# A nanobody against a Micrococcales N-acetyltransferase domain

The nanobody covers a patch of the target made of the end of a helix, parts of the neighbouring strands, an acidic loop, a proline-bearing loop and the C-terminal tail. The target is an N-acetyltransferase domain-containing protein from Micrococcales. All structures here are computed, and so is every verdict on whether a mutation strengthens, weakens or preserves binding.

Target sequence: MAALEFRPANEVPFDDVQTVLGSSQAGRCQCQRQVLGDRSWWDMPVGERRMRLAEQSCAGDPAAPTTSGLVAYDDGEPAGWVAVAPRPTYRRYYGRSPVVWRGRHEDRDDDGVWVAACFVVRAGHRGGGLMYELAAAAVDFARSRGATALEGYPIVAADGGEVVWDEASVGTPQVFAAAGLTQVSAPTSRRRVVRIDFDEVSPP

Starting nanobody: EVQLVESGGGLVQTGDSLRLSCAASGSIGRFRLMAWFRQAPGKQRELVARVARNGYIEYADFAKVRFTISRDTAKQTVYLQMSSLRPEDTAVYYCAVVRRLKAYWGQGTQVTVSS

Backbone model:
């Protein structure tokens, strides 16, 4: 039976990432909303956003020591994307008083804490639970690359089928809970901070 | 500034073993990843093995049986034990380490396996 396969983005062609993102809102964003986090996002042409994503992911370079995401393949077809990288990568969550830091006292620059920051399921591959599989894969990937924790910053949906893209792309509390993350903060009525901490492991 | 010193390469015969070492200095704190890559003449550099600071290990398919990566976190050193060497293992072997958001590379050590 054909199975879901998750591949680090540096090990796949950049065109496969672009196929998942498509030409709609994900294709215009190129996952740069989370990385830039300020007015520079709004002023940046889509072509520059694409170039930055190619650089961040190291797509097409299997010898890159790092990458910034995973691509899900469904029977060989690019089907999904999750941006997952050390938390300091995502500058949207840094600044004077970002919501996700309320009531928290920790080293914000700790590169052992990662974030699964952006989820995209390709049109035509939705409704089969792929976002749940992407979150699980992001947890496993972050752990395999030395993370001590993975966080998510989901928005509580008022109506599960009616959220705007920006809110859906960050994941949902249900998706993260199924991947083993638990809520550590609820700084607003809608924003949640969820987290899983990893233990050290013996090699398999 | 991170400095990497690789050692242990050389000329050996088919079936021999070698142990490569890579010592990292000039860093505060632990590296998130330590890895070995190799580049054979005329080929692209490829992963051999990586070890994460939490103990997770990944091997390339060609390395899973014959090579073992390990580390000494107190000395910030990563090792590659290579066994049952073959002529196709001939390559420059590079150490790489990752800290924060940056990768650092060693100069490489030559491994040559004669038939």
């Amino acid at each position: 039976m054909a199975a879901l396969e998750f591949r680090p983005a540096n090990e796949v062609p950049f065109d496969d990432v672009q196929t998942v993102l498509g030409s709609s809102q994900a294709g215009r964003c190129q996952c740069q909303r989370q990385v830039l986090g300020d007015r520079s996002w709004w002023d940046m042409p889509v072509g520059e956003r694409r170039m930055r994503l190619a650089e961040q992911s190291c797509a097409g370079d299997p010898a890159a020591p790092t990458t910034s995401g995973l691509v899900a393949y469904d029977d060989g077809e690019p089907a999904g994307w999750v941006a997952v990288a050390p938390r300091p990568t995502y500058r949207r969550y840094y600044g004077r008083s970002p919501v996700v830091w309320r009531g928290r006292h920790e080293d914000r620059d700790d590169d052992g804490v990662w974030v699964a920051a952006c989820f995209v399921v390709r049109a035509g591959h939705r409704g089969g639970g792929l976002m749940y599989e992407l979150a699980a894969a992001a947890v496993d990937f972050a752990r395999s690359r030395g993370a001590t924790a993975l966080e998510g910053y989901p928005i509580v949906a008022a109506d599960g089928g009616e959220v705007v893209w920006d809110e859906a792309s960050v994941g949902t509390p249900q998706v993260f809970a199924a991947a083993g993350l638990t809520q550590v903060s609820a700084p607003t009525s809608r924003r949640r901070v969820v987290r899983i901490d990893f233990d050290e492991v013996s090699p398999p | 500034e991170v400095q990497l010193v690789e050692s242990g390469g050389g000329l050996v015969q088919t079936g021999d073993s070698l142990r490569l070492s890579c010592a990292a200095s000039g860093s505060i704190g632990r590296f998130r990843l330590m890895a070995w890559f190799r580049q054979a003449p005329g080929k692209q550099r490829e992963l051999v093995a990586r070890v994460a600071r939490n103990g997770y290990i990944e091997y390339a398919d060609f390395a899973k049986v014959r090579f073992t990566i390990s580390r000494d976190t107190a000395k910030q050193t990563v090792y590659l034990q290579m066994s049952s060497l073959r002529p196709e293992d001939t390559a420059v072997y590079y150490c790489a380490v990752v800290r924060r958001l940056k990768a650092y590379w060693g100069q490489g050590t030559q491994v040559t396996v004669s038939s």

Residues are numbered sequentially along each chain, without an antibody numbering scheme. Each variant is made from the best design so far, initially the starting nanobody, and compared with it.

## L33G

Binder Leu33, in CDR1, packs against target Arg145 at the helix end. The L33G variant is predicted to bind about as tightly as the starting design and is not kept.

Gly33 makes no steady contact. Binder Arg32 trades its contacts with target Trp114, Arg145 and Gly146 for a salt bridge to Asp111, and small packing gains elsewhere may help offset the losses.

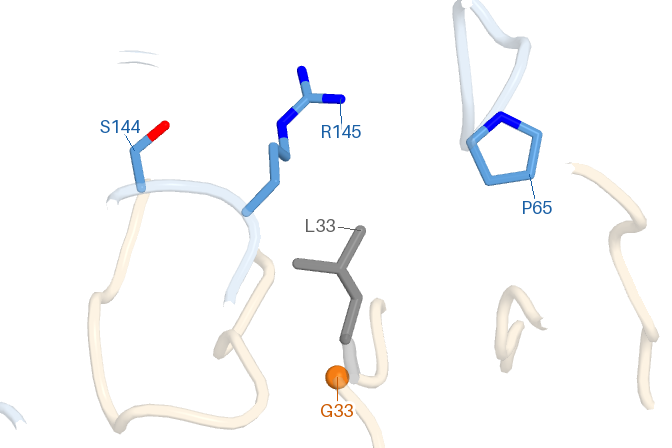
L33G near target Pro65, Ser144 and Arg145, with the old side chain gray, the new one orange and target residues blue. The close-ups each come from a single predicted structure, whose polar contacts are dashed; the text counts only contacts that most of the models share.

## V98E

Binder Val98, in CDR3, rests on target Thr66. Predicted binding by the V98E variant falls far behind that of the starting design, and the mutation is dropped.

No reliable pose emerges. A carboxylate may be costly to bury where a small hydrophobic group sat.

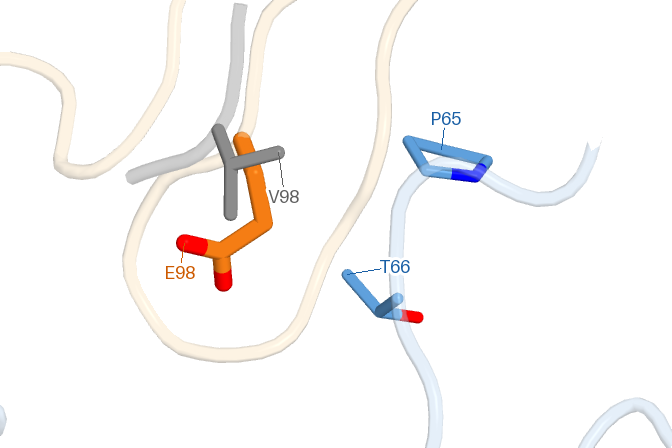
V98E beside target Pro65 and Thr66.

## A52Q

Binder Ala52, in CDR2, grazes target Ser144, Arg145 and Gly146. With A52Q in the sequence, affinity is expected to be lower, so alanine stays.

The variant cannot be placed with confidence. Glutamine probably needs more room than the helix end allows.

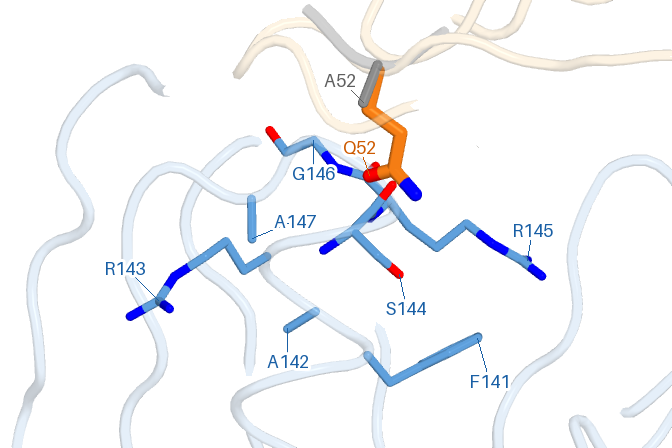
A52Q, laid onto the earlier design's pose, with target residues Phe141 through Ala147.

## I57R

Binder Ile57, in CDR2, has no steady target contact. I57R is likely a wash for predicted binding and is not carried forward.

Arg57 packs on target Pro204, the last residue of the chain. A contact with a presumably mobile tail may be worth little.

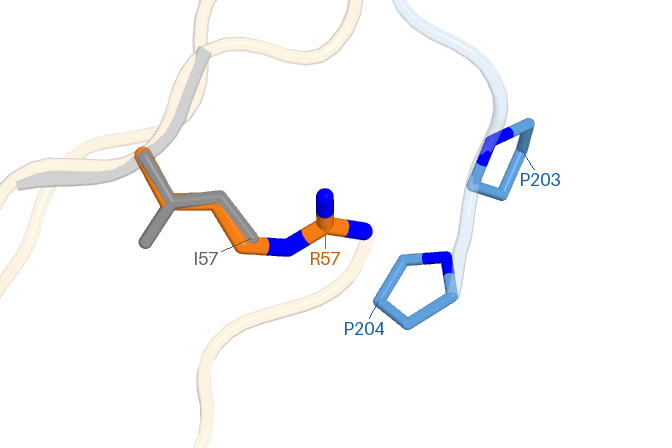
I57R near target Pro203 and Pro204.

## Y56W

Binder Tyr56, in CDR2, lies against target Ser144. The calculations predict that Y56W weakens binding, and tyrosine is retained.

Trp56 keeps that contact and adds target Val201, so the contacts do not explain the decline. The larger ring may fit awkwardly.

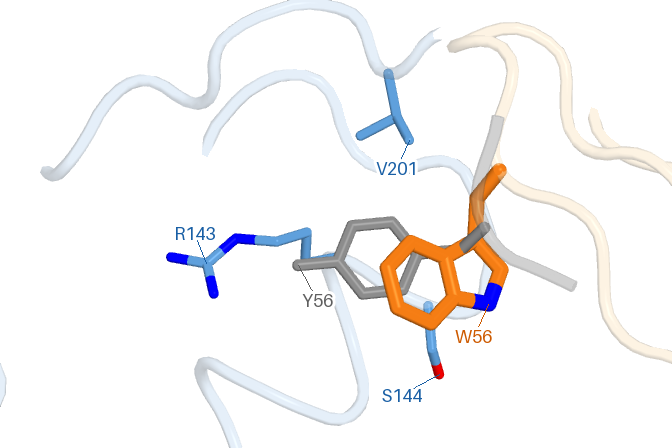
Y56W with target Arg143, Ser144 and Val201.

## R32L

Binder Arg32, in CDR1, packs on target Trp114 and Gly146 and hydrogen-bonds to the backbone of Arg145. The predicted effect of R32L on binding is strongly favorable, and this variant becomes the best design so far.

Leu32 gives up the hydrogen bond but keeps both packing contacts. Binder Phe37 and Val98 now reach target Pro65, and binder Arg99 forms a salt bridge with target Asp111. A slimmer side chain may fit better beside the tryptophan, letting the rest of the interface settle.

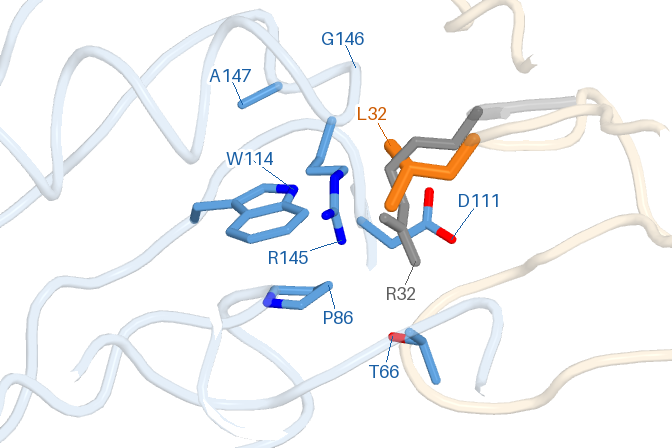
R32L among target Pro86, Asp111, Trp114, Arg145 and Gly146.

## R53P

Binder Arg53, in CDR2, forms a salt bridge with target Asp111. With R53P, the nanobody is modelled to bind more loosely than the best design so far, so the mutation is discarded.

Pro53 packs on target Gly146 and binder Phe31 meets target Gly112, but the salt bridge is gone and binder Leu32 leaves target Trp114. Losing the charge pair probably matters, and proline may also distort the loop.

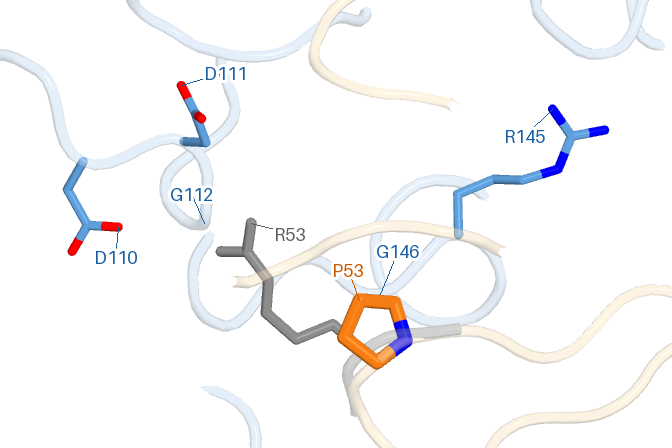
R53P with target Asp110, Asp111, Gly112 and Gly146.

## A52G

In the best design so far, binder Ala52 packs on target Arg145. Predicted binding by the A52G variant surpasses that design's, and the mutation joins R32L.

Gly52 only brushes target Gly146, but its neighbours gain: binder Arg53 adds a salt bridge to target Asp110, Asn54 packs on target Ala147, and Leu32 reaches target Asp111. CDR3 loses its Arg99 salt bridge and some packing on target Pro65 and Pro88. Removing the methyl group probably lets CDR2 sit closer to the helix end, consistent with the result for the larger glutamine.

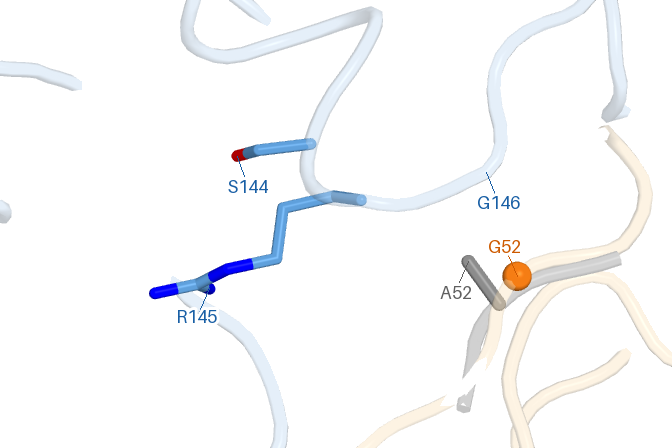
A52G against target Ser144, Arg145 and Gly146.

## R99Y

Binder Arg99, in CDR3, now makes only glancing contact with target Asp111. Once R99Y is in the sequence, predicted affinity is higher, and the best design so far becomes R32L+A52G+R99Y.

Tyr99 touches the same aspartate just as lightly, so the contacts offer no explanation. An effect on the shape of CDR3 is one possibility.

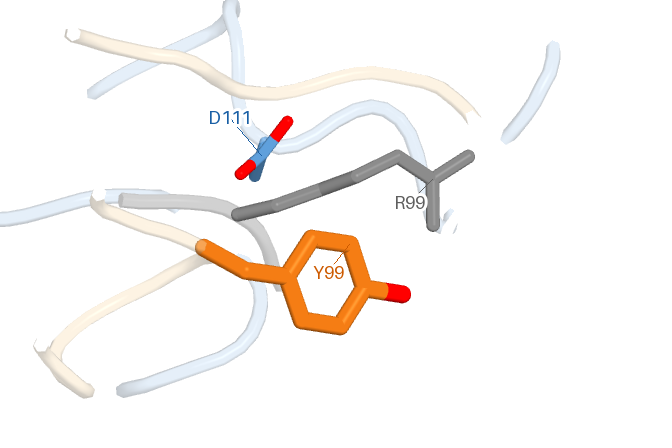
R99Y near target Asp111.

## G55L

Binder Gly55, in CDR2, just brushes target Val201. G55L likely makes no real difference to predicted binding and is set aside.

Leu55 packs on target Val201 and Pro203. As with I57R, extra contact with the tail seems to bring little.

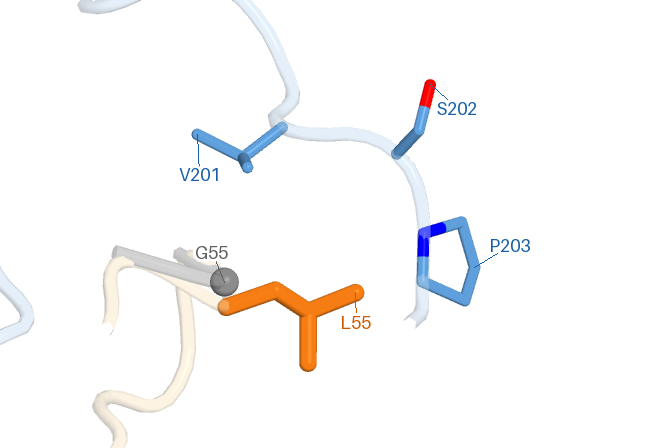
G55L alongside target Val201, Ser202 and Pro203.

## L32F

Binder Leu32 packs on target Asp111, Trp114 and Gly146. L32F is computed to weaken binding sharply, so leucine stays.

Phe32 retains target Asp111 and Trp114 but touches Pro86 in place of Gly146. Binder Leu101 moves from target Pro86 to Gln56, while binder Ala96 and Val98 pack on target Pro65. The rigid ring is probably too bulky here and displaces CDR3.

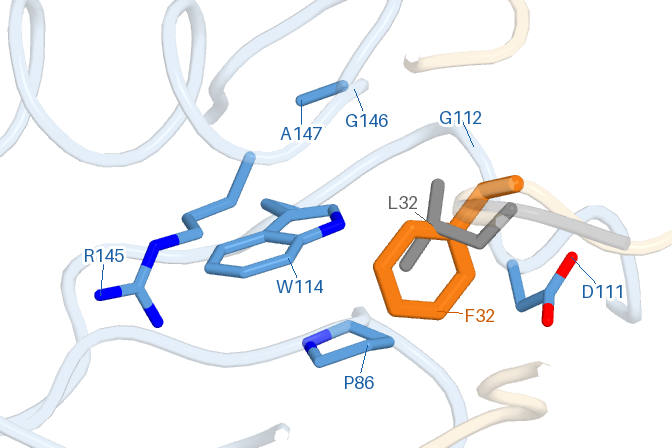
L32F among target Pro86, Asp111, Trp114 and Gly146.

## L32K

L32K replaces the same binder leucine, which lies against target Asp111, Trp114 and Gly146. Its predicted effect on binding is about neutral, and it is not adopted.

Lys32 exchanges that packing for a salt bridge to target Asp111. Binder Asn54 gains a backbone hydrogen bond with target Gly146, binder Arg100 loses its bond to target Asp111, and several packing contacts shift. Positive charge is therefore tolerated, suggesting that the original arginine was limited by its bulk or shape.

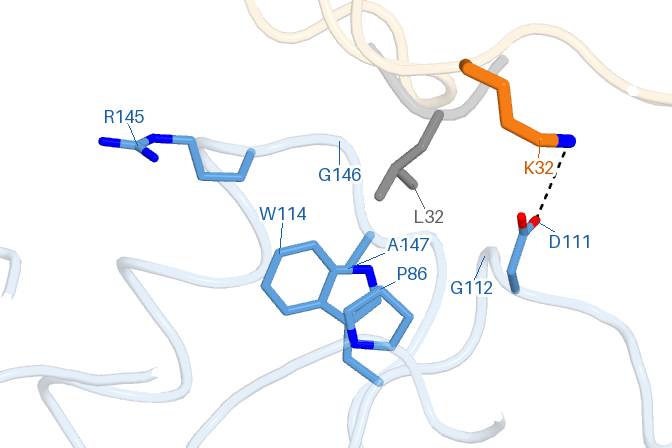
L32K with target Asp111, Trp114 and Gly146.

## R53P on the R32L+A52G+R99Y background

Binder Arg53 now forms salt bridges with both target Asp110 and Asp111. Here R53P is predicted to make the nanobody bind far more loosely, and it is rejected.

The variant has no dependable pose. The penalty is larger than before, plausibly because the arginine now holds two aspartates.

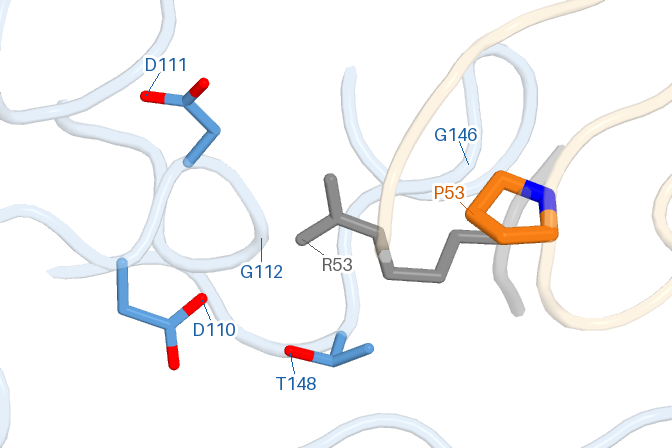
R53P near target Asp110, Asp111 and Gly146.

## R53D

R53D reverses the charge of the binder arginine that pairs with target Asp110 and Asp111. Modelled binding by this variant trails that of the best design so far, so arginine remains.

Asp53 loses both salt bridges and only skims target Gly146. Binder Arg100 swaps its backbone hydrogen bond to target Asp111 for a salt bridge, perhaps softening the loss. Together with the proline variants, this suggests that the acidic loop favors a positive partner at position 53.

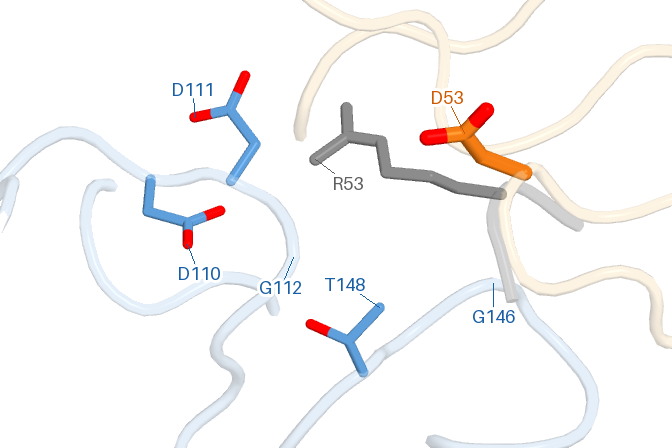
R53D facing target Asp110, Asp111 and Gly146.

## R100K

Binder Arg100, in CDR3, hydrogen-bonds through its backbone to target Asp111. With R100K, affinity is expected to be essentially unchanged, and the mutation is not kept.

Lys100 preserves that bond and adds one to the backbone of target Asp109. A main-chain contact presumably works equally well with either basic side chain.

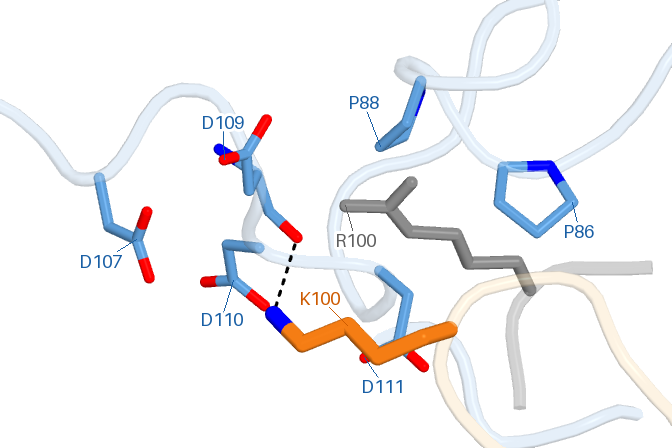
R100K beside target Asp109, Asp110 and Asp111.

## A96G

Binder Ala96, at the base of CDR3, lightly touches target Pro65. A96G is likely a setback for predicted binding, so alanine is kept.

Gly96 has no steady contact. So faint a loss hardly explains the result, and glycine may also loosen the base of the loop.

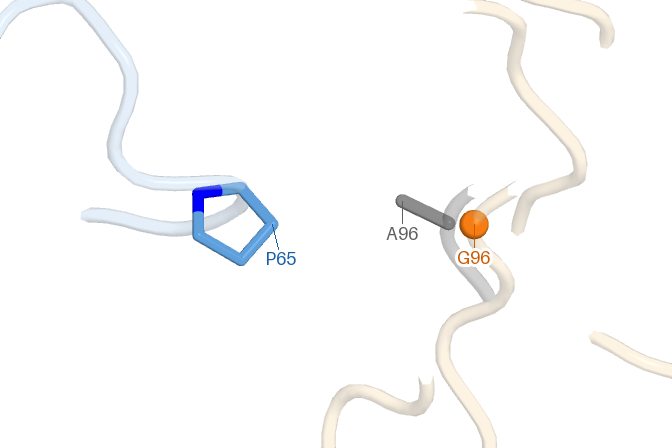
A96G near target Pro65.

## N54F

Binder Asn54, in CDR2, hydrogen-bonds to the backbones of target Arg143 and Ala147, packs on Gly146 and Ala147, and pairs backbone to backbone with Val201. The calculations predict that N54F greatly weakens binding, and it is dropped.

Phe54 keeps the Val201 bond but packs on target Thr148, Phe198, Asp199 and Glu200, and binder Ile57 loses its contact with target Pro204. The ring cannot replace the amide's hydrogen bonds, which probably anchor CDR2 at the helix end.

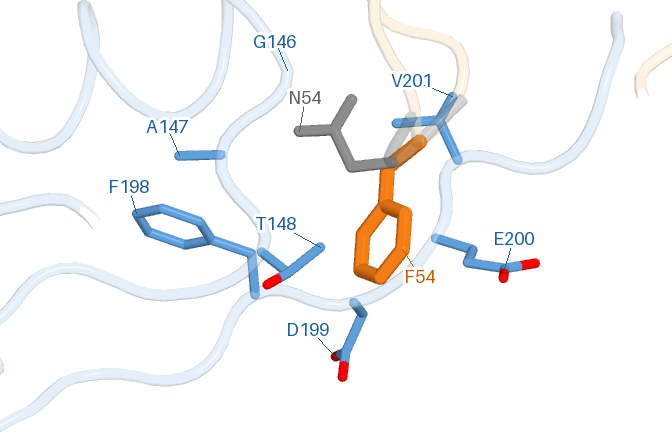
N54F with target Gly146 through Thr148 and Phe198 through Val201.

## The final design

The best design overall is R32L+A52G+R99Y. It is predicted to bind far better than the starting nanobody, with a confidently modelled interface.

Final sequence: EVQLVESGGGLVQTGDSLRLSCAASGSIGRFLLMAWFRQAPGKQRELVARVGRNGYIEYADFAKVRFTISRDTAKQTVYLQMSSLRPEDTAVYYCAVVYRLKAYWGQGTQVTVSS

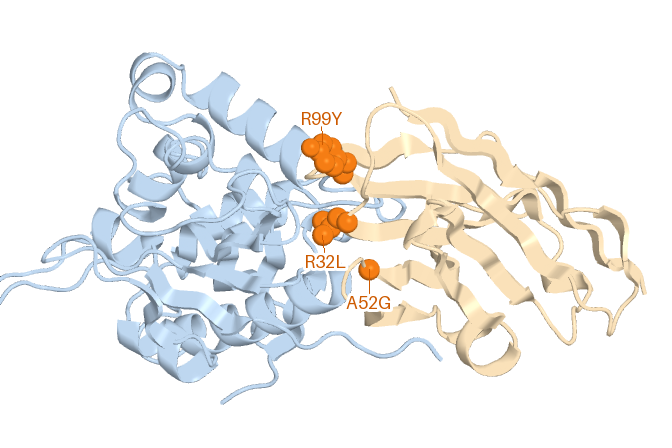
The final complex, with the target pale blue, the binder pale orange and the side chains that differ from the start as orange spheres.

## What this target wants from a binder

The predictions favor a CDR2 that fits closely around the target's helix end. That means glycine at binder position 52, asparagine at 54 to hydrogen-bond with the target backbone, and tyrosine at 56. Arginine at 53 supplies the positive charge for target Asp110 and Asp111.

At binder position 32, they favor leucine against target Trp114, with lysine about equal through a salt bridge. In CDR3, they favor the small hydrophobic Ala96 and Val98 by target Pro65 and Thr66, either arginine or lysine at 100, and tyrosine at 99 for reasons that remain unclear. Binder Phe37, Arg45, Ala103 and Trp105 also cover target Ala63 and Pro65, and binder Leu101 covers target Pro86, but these positions are untested.

The predictions argue against bulky side chains at binder positions 32, 52 and 54, tryptophan at 56, proline or aspartate at 53, glycine at 96 and glutamate at 98. Added packing on the target's tail brings no predicted gain, so the fit of a contact appears to matter more than the amount of surface touched.